# Reading a nanobody interface with Bartonella inositol monophosphatase

The starting design was a 120-residue nanobody modelled against inositol monophosphatase from Bartonella, lying across the target's strands and reaching a helix and nearby loops.

Target sequence: MTETNEKKQYLHLVFGGELKNLKSNQFKNPDDLDVVGIFSSYQSAKEAWQAKAQSSVDNALQRYYIVDLHQFLDTETGDAE

Starting nanobody: QLQLVETGGGLVKPGGSLRLSCVVSGFTSKSYINAWVRQAPGKELEWVSDIPSNGGTAYYADSVKGRFTISTDNAKNTLYLQMSSLKPEDTAVYYCARYEIILFLIRTYWGQGTQVTVSS

Here is the predicted structure of the unmutated complex.
């Protein structure tokens, strides 16, 4: 057993897509999302998210999200329950 | 369900090069990101690189930037990691991983790993 907090990585996934309408939390094309990247710091994820949000200002339905990949390095299965 | 199988590991001298492959089989989403992750002896897992499904921007850990290149071959359903200027500290088991985005859920799949040893 070896435990160290100095190598703990917090990963952040940035992705987006076009919503069906302004009142929906459903994507128009959920199989065609804009997957931007995984980032090892929140700051770099935020910068990528801001750049994408800015580049899509002409489409109010295009939305981007930052999702924490907690336990990214600790998962033993391929499925989220 | 996906299966990921890594190959291409081996023993190489410092300064050498090696190309890892990860063949992906099974049902898949079109909204995903592939990654390489490594674990050196006695250490925690370390993220190395990632590339989204549409061949967008690749990202690299500072420790490998400029020496490693992640890429994909969609015709072969294969993820690659080209490693150059290898150092002893690159010695690790290298895993490929895939993160699939399904209706705001993230599903994670791992390969079994392939050993890379950089030694004189």
């Amino acid at each position: 057993m070896t435990e160290t907090n100095e190598k703990k990585q917090y990963l952040h996934l940035v992705f987006g897509g076009e919503l069906k309408n302004l009142k929906s939390n459903q994507f128009k094309n959920p199989d065609d999302l804009d997957v931007v990247g995984i980032f090892s710091s929140y700051q770099s994820a935020k910068e990528a998210w801001q750049a994408k949000a800015q580049s899509s200002v002409d489409n109010a339905l295009q939305r981007y999200y930052i999702v924490d990949l907690h336990q990214f390095l600790d998962t033993e299965t391929g499925d989220a329950e | 369900q996906l299966q990921l199988v890594e190959t291409g590991g081996g023993l190489v001298k410092p300064g050498g090069s090696l190309r890892l492959s990860c063949v992906v089989s099974g049902f898949t989403s079109k909204s995903y990101i592939n990654a390489w992750v490594r674990q050196a002896p006695g250490k925690e897992l370390e993220w190395v690189s990632d590339i989204p499904s549409n061949g967008g921007t690749a990202y690299y850990a500072d420790s490998v930037k400029g020496r490693f290149t992640i890429s994909t071959d969609n015709a072969k359903n294969t993820l690659y990691l080209q490693m150059s200027s290898l150092k002893p500290e690159d010695t690790a088991v290298y895993y490929c991983a895939r993160y699939e985005i399904i209706l705001f859920l993230i599903r994670t799949y791992w390969g079994q790993g392939t050993q890379v040893t950089v030694s004189s």

All structures were computed, as was every verdict on whether binding rose, fell or held; nothing was measured. Numbering is sequential along each chain and follows no antibody scheme.

In the binder's CDR3, Y99, I101, F104 and I106 covered a hydrophobic surface that included target L13, F15, F27 and I38. S31 in CDR1 and D50 in CDR2 hydrogen-bonded to the target's backbone, while framework residues V37, L45 and W110 gathered around the target's helical F72 and L73. Each variant was made from, and compared with, the best design so far, called the reference.

## 1. P52M and Y109R

In the starting design, P52 in CDR2 rested against target V35, while Y109 in CDR3 had no lasting contact. The two replacements were predicted to make the nanobody bind worse, and neither was kept. The variant could not be placed reliably on the target, so no contacts explained the loss or assigned it to either replacement.

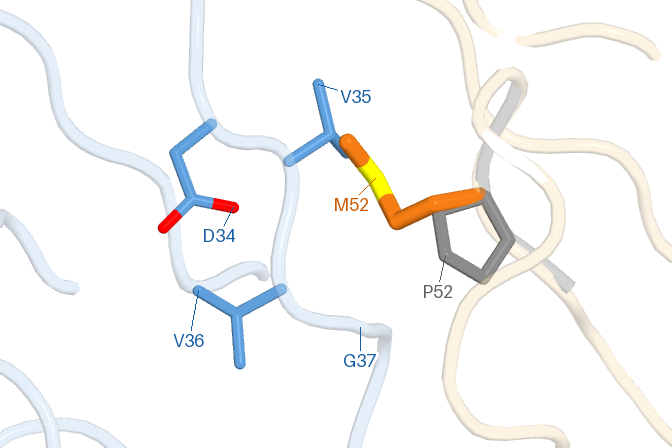
P52M laid onto the reference's pose, with the old side chain gray, the new one orange, and target D34, V35, V36 and G37 blue. In every panel, a dashed line is a polar contact in that particular model; the text follows the consensus of the predictions, so the two can differ.

## 2. L103G

L103 in CDR3 only grazed target P30. In the presence of L103G, predicted binding appeared greatly enhanced, and this variant became the reference.

G103 formed a backbone-to-backbone hydrogen bond with target P30, although binder I101 lost contact with target L33. Glycine can adopt backbone angles that are costly for other residues, which probably let CDR3 fit closely against the target loop.

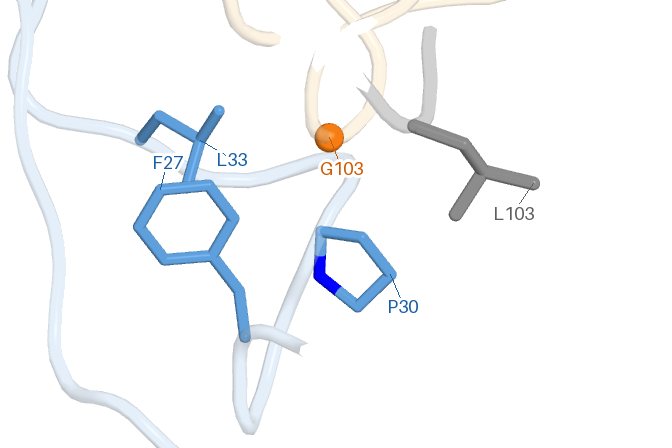
L103G beside target F27, P30 and L33.

## 3. Y99Q and G103N

Binder Y99 lay against target I38, L69 and F72, and G103 held the backbone bond to target P30. The pair was flagged as probably far looser than the reference and was dropped. No dependable pose emerged. Glutamine may have suited the hydrophobic patch poorly, and asparagine may have disturbed the loop, but their effects could not be separated.

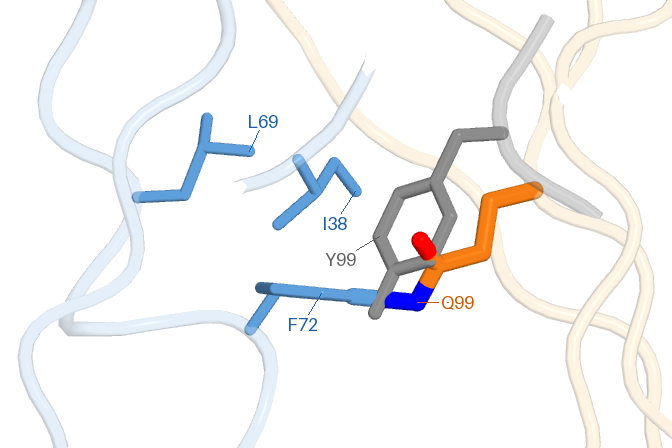
Y99Q with target I38, L69 and F72.

## 4. S31Y and I106M

Binder S31 hydrogen-bonded to the backbone of target D31, D32 and L33, while I106 touched target L13. Following these replacements, the complex was predicted to be much less stable, and the reference stood. The variant's placement was uncertain. A bulky tyrosine plausibly could not reproduce serine's close backbone bonds, though the methionine may also have contributed.

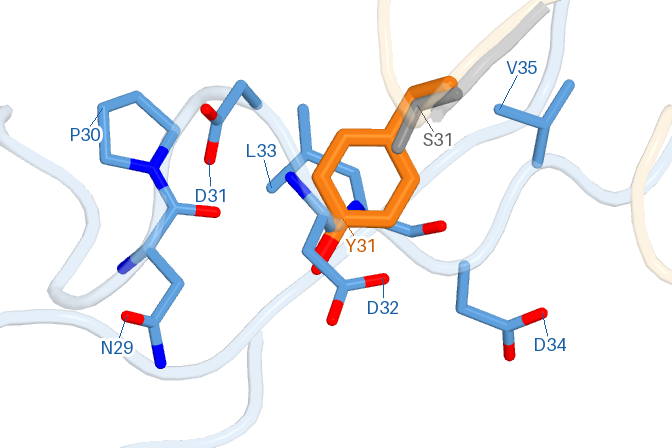
S31Y laid onto the reference's pose, alongside target residues N29 through V35.

## 5. F104I

F104 in CDR3 sat among the target's aromatic F15, F27 and Y65. Isoleucine here was predicted to weaken binding, so phenylalanine stayed.

I104 found no steady partner, and the bond between binder G103 and target P30 disappeared, although binder S31 gained one to the same residue. The shorter, branched side chain apparently could not reach the aromatic cluster, which may also have unsettled the neighboring backbone.

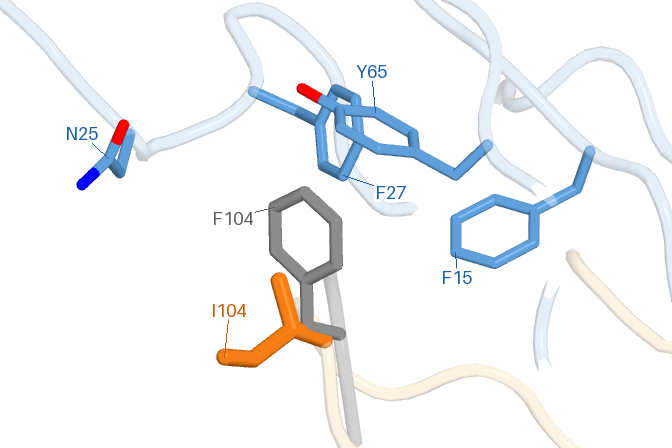
F104I with target F15, N25, F27 and Y65.

## 6. N54H

N54 in CDR2 made a hydrogen bond to target D34. With histidine in its place, modelled binding appeared essentially unaffected, and the reference was retained. H54 only brushed target D32 and L33. The lost bond was probably worth little, as is common where water can satisfy the same polar groups.

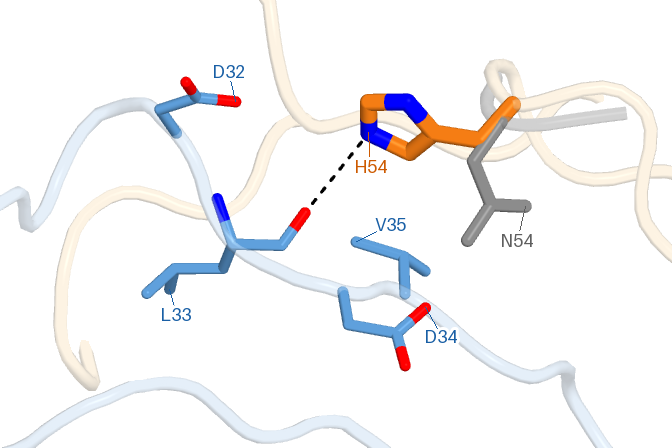
N54H near target D32, L33, D34 and V35.

## 7. Y99L and I102R

In CDR3, Y99 contacted target I38, L69 and F72, and I102 leaned on target P30. This variant was judged probably tighter than the reference, and both replacements were carried forward.

L99 kept the tyrosine's partners, R102 formed a salt bridge with target D31, and binder A97 gained contact with target F72. Leucine seemed sufficient for the hydrophobic patch, and arginine complemented an acidic loop, but neither was tested alone.

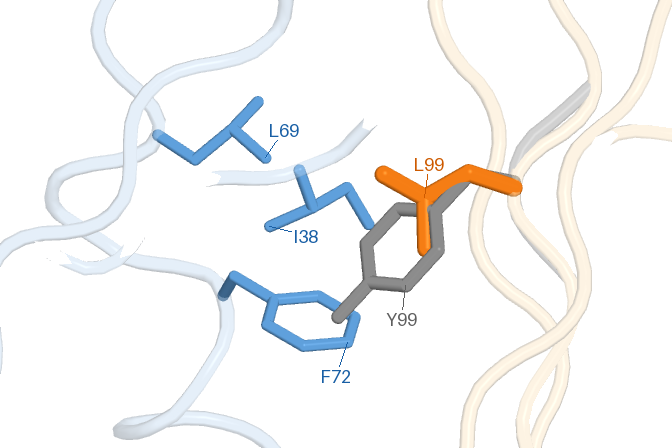
Y99L against target I38, L69 and F72.

## 8. K30H and D50L

Binder K30 scarcely reached target D31, whereas D50 both touched target I38 and hydrogen-bonded to its backbone. After the two replacements, the modelled complex was less stable, and the variant was set aside.

H30 made a backbone bond with target D31 and touched D32. L50 still met target I38, without the hydrogen bond, while binder I33 lost target V35 and G37. Leucine may have disrupted packing along this strand, though histidine's share was unknown.

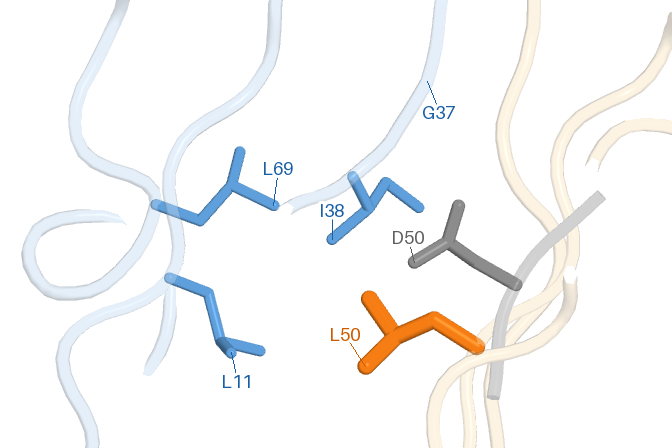
D50L with target L11, G37, I38 and L69.

## 9. I106Y and T108I

Binder I106 touched target L13, and T108 touched target F72. With both replacements present, predicted binding appeared about the same, and neither was adopted.

Y106 met target L69 instead, while I108 stayed on F72. Target L13 gained binder L99 as a partner but lost I101. The hydrophobic contacts seemed to have been redistributed without net benefit.

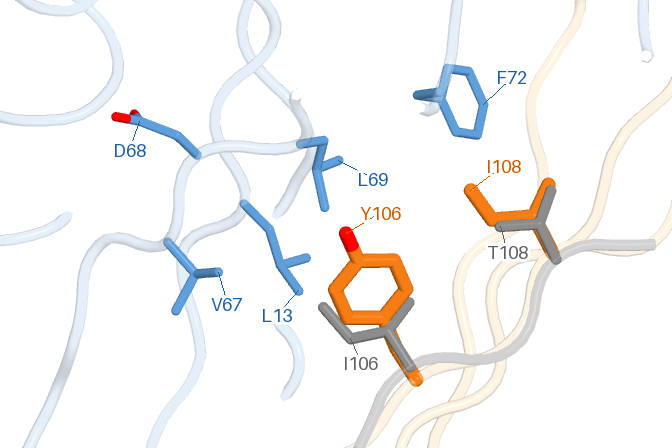
I106Y and T108I with target L13, V67, D68, L69 and F72.

## 10. P52L and R102I

Binder P52 rested on target V35, and R102 was paired with target D31. These replacements were flagged as probably looser than the reference, which remained in place.

L52 shifted to target V36, and I102 only skimmed target P30 and D31. Losing the salt bridge, losing proline's restraint on CDR2, or both could have accounted for the decline.

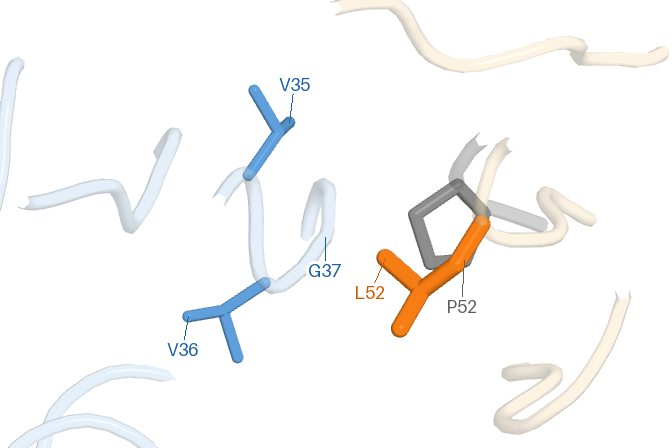
P52L beside target V35, V36 and G37.

## 11. N54S

In the current reference, binder N54 made only glancing contact with target L33 and D34. Serine was predicted to make the nanobody bind much as before, so asparagine stayed. S54 had no persistent contact. Together with the histidine variant, this suggested that position 54 contributed little.

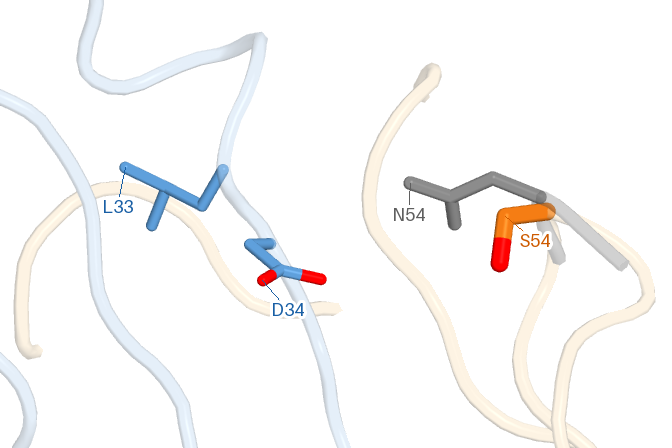
N54S near target L33 and D34.

## 12. G103L

Binder G103 was joined to target P30 by a backbone hydrogen bond. With leucine restored, computed binding appeared sharply diminished, and glycine was retained.

L103 lay against target P30, but the hydrogen bond was gone. This reversal of variant 2 suggested that side-chain contact was a poor substitute for the backbone fit that glycine allowed.

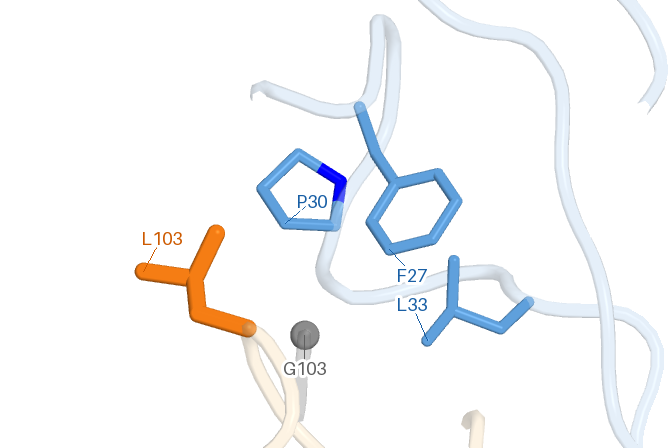
G103L beside target F27, P30 and L33.

## 13. G103I and F104V

Binder G103 supplied the bond to target P30, and F104 reached target F15, F27 and Y65. The double replacement was rated probably much looser than the reference and was discarded.

I103 hardly met target P30, V104 had no stable contact, and binder L99 lost target L69. Two adjacent beta-branched residues likely restricted the loop while removing both its backbone bond and its aromatic anchor.

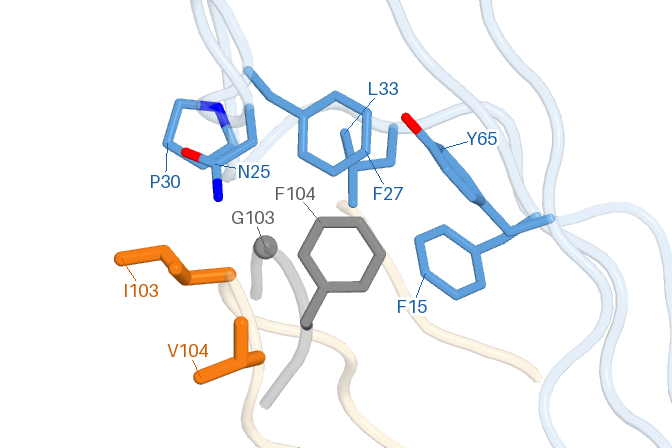
G103I and F104V with target F15, N25, F27, P30, L33 and Y65.

## 14. F104L and L105R

Binder F104 occupied the aromatic cluster, while L105 had no regular partner. Following this pair, the complex was expected to be less stable, and the reference was unchanged.

L104 kept target F15 and F27 but lost Y65, and R105 formed a salt bridge with target E81. As with F104I, an aliphatic residue seemed to fill the site incompletely, and any benefit from the new charge pair was insufficient.

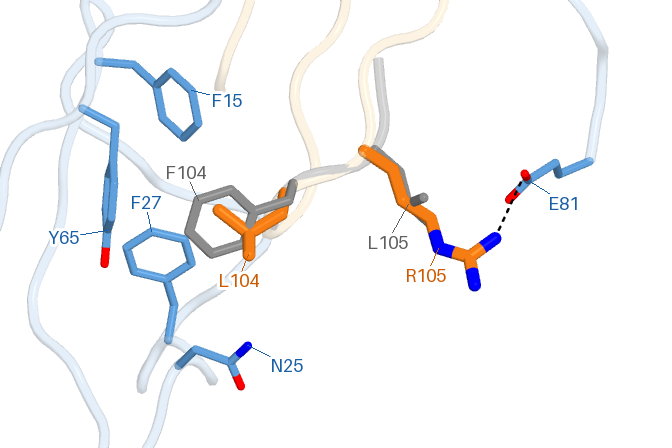
F104L and L105R with target F15, N25, F27, Y65 and E81.

## 15. Y32N and D50S

Y32 in CDR1 lightly touched target V35, and D50 in CDR2 hydrogen-bonded to the backbone of target I38. Together the replacements were predicted to improve binding, and the variant became the reference.

N32 remained marginal, and S50 touched target I38 without the hydrogen bond. Binder W47 also reached I38, and S31 gained a backbone-to-backbone bond with target D31, although L99 and I101 lost target I38 and F15, respectively. A small, neutral residue may have been easier than aspartate to bury beside I38, but Y32N could equally have helped by adjusting CDR1.

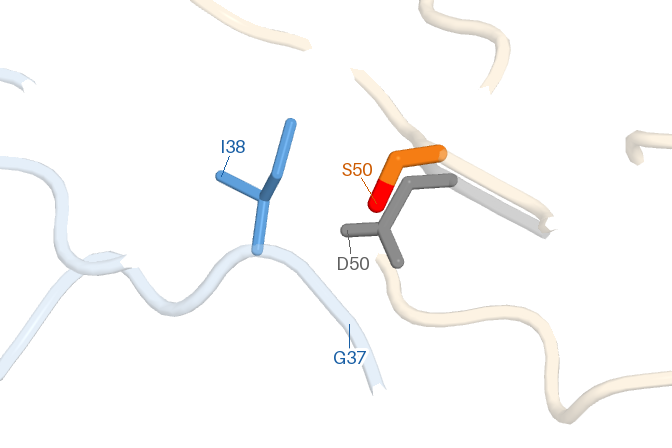
D50S beside target G37 and I38.

## 16. S50R

Binder S50 sat directly against target I38. In the presence of arginine, predicted binding appeared greatly diminished, so serine stayed. No trustworthy pose was obtained. A long, charged side chain probably could not be accommodated in this close, hydrophobic part of the interface.

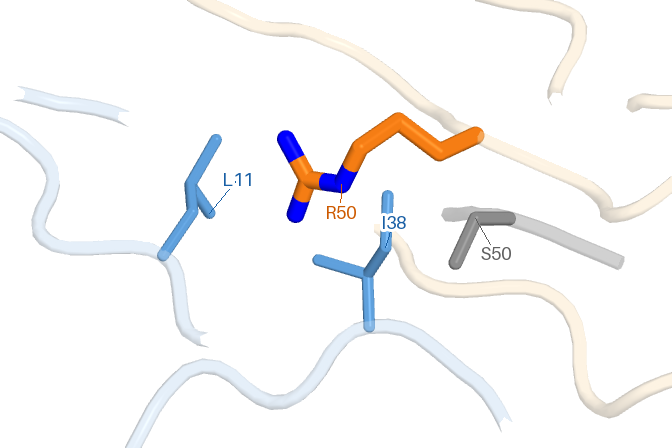
S50R with target L11 and I38.

## 17. P52I and I106L

Binder P52 now only grazed target V35 and V36, while I106 contacted target L13. The pair was flagged as probably far looser than the reference and was not kept.

I52 packed against target V35 and V36, and L106 retained L13. Despite further gains, including a salt bridge from binder E44 to target K8, binder S31 lost bonds to the backbone of target D31 and D32 and its packing against L33. Replacing proline may have displaced neighboring CDR1, though I106L could not be excluded.

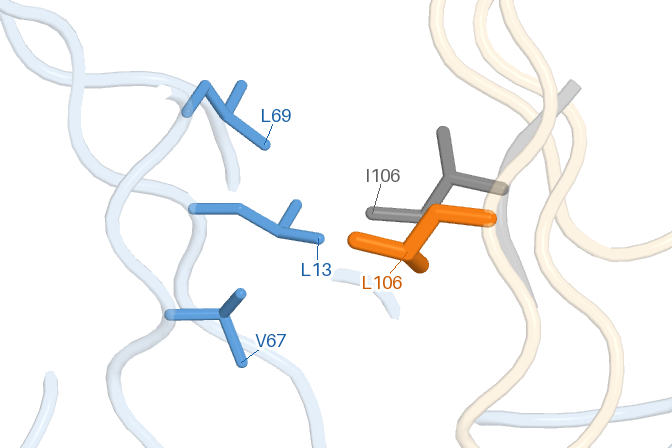
I106L with target L13, V67 and L69.

## The resulting design

The best design was variant 15, which carried Y32N, D50S, Y99L, I102R and L103G. It was predicted to bind far better than the start, and its interface was modelled with confidence.

Final nanobody: QLQLVETGGGLVKPGGSLRLSCVVSGFTSKSNINAWVRQAPGKELEWVSSIPSNGGTAYYADSVKGRFTISTDNAKNTLYLQMSSLKPEDTAVYYCARLEIRGFLIRTYWGQGTQVTVSS

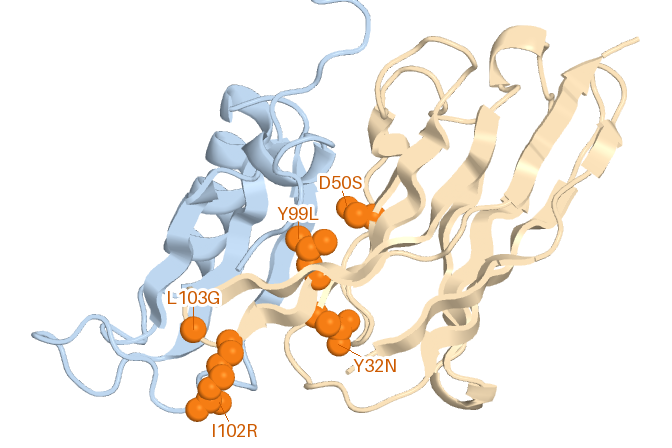
The whole final complex, with the target pale blue, the binder pale orange, and side chains that differ from the start as orange spheres.

## What this target wants from a binder

The predictions most clearly favored glycine at binder position 103, bonding to the backbone of target P30, and phenylalanine at 104, among target F15, F27 and Y65. They also favored L99 on the hydrophobic patch with R102 opposite target D31, and a small, neutral S50 with N32, though these gains were seen only in pairs.

Around these positions, the preferred model kept binder S31 bonded to the target loop, I33, W47, Y59, I101 and I106 on the target's strands, and V37, L45 and W110 against its helix. Binder position 54 tolerated both alternatives, and 106 and 108 accepted a joint hydrophobic change.

The predictions disfavored larger residues at binder position 103, aliphatic ones at 104 and arginine at 50. Every variant that replaced S31 or P52 also fared worse, although each carried a second replacement. Overall, they favored close backbone fit and a filled aromatic site over extra bulk or salt bridges gained at their expense.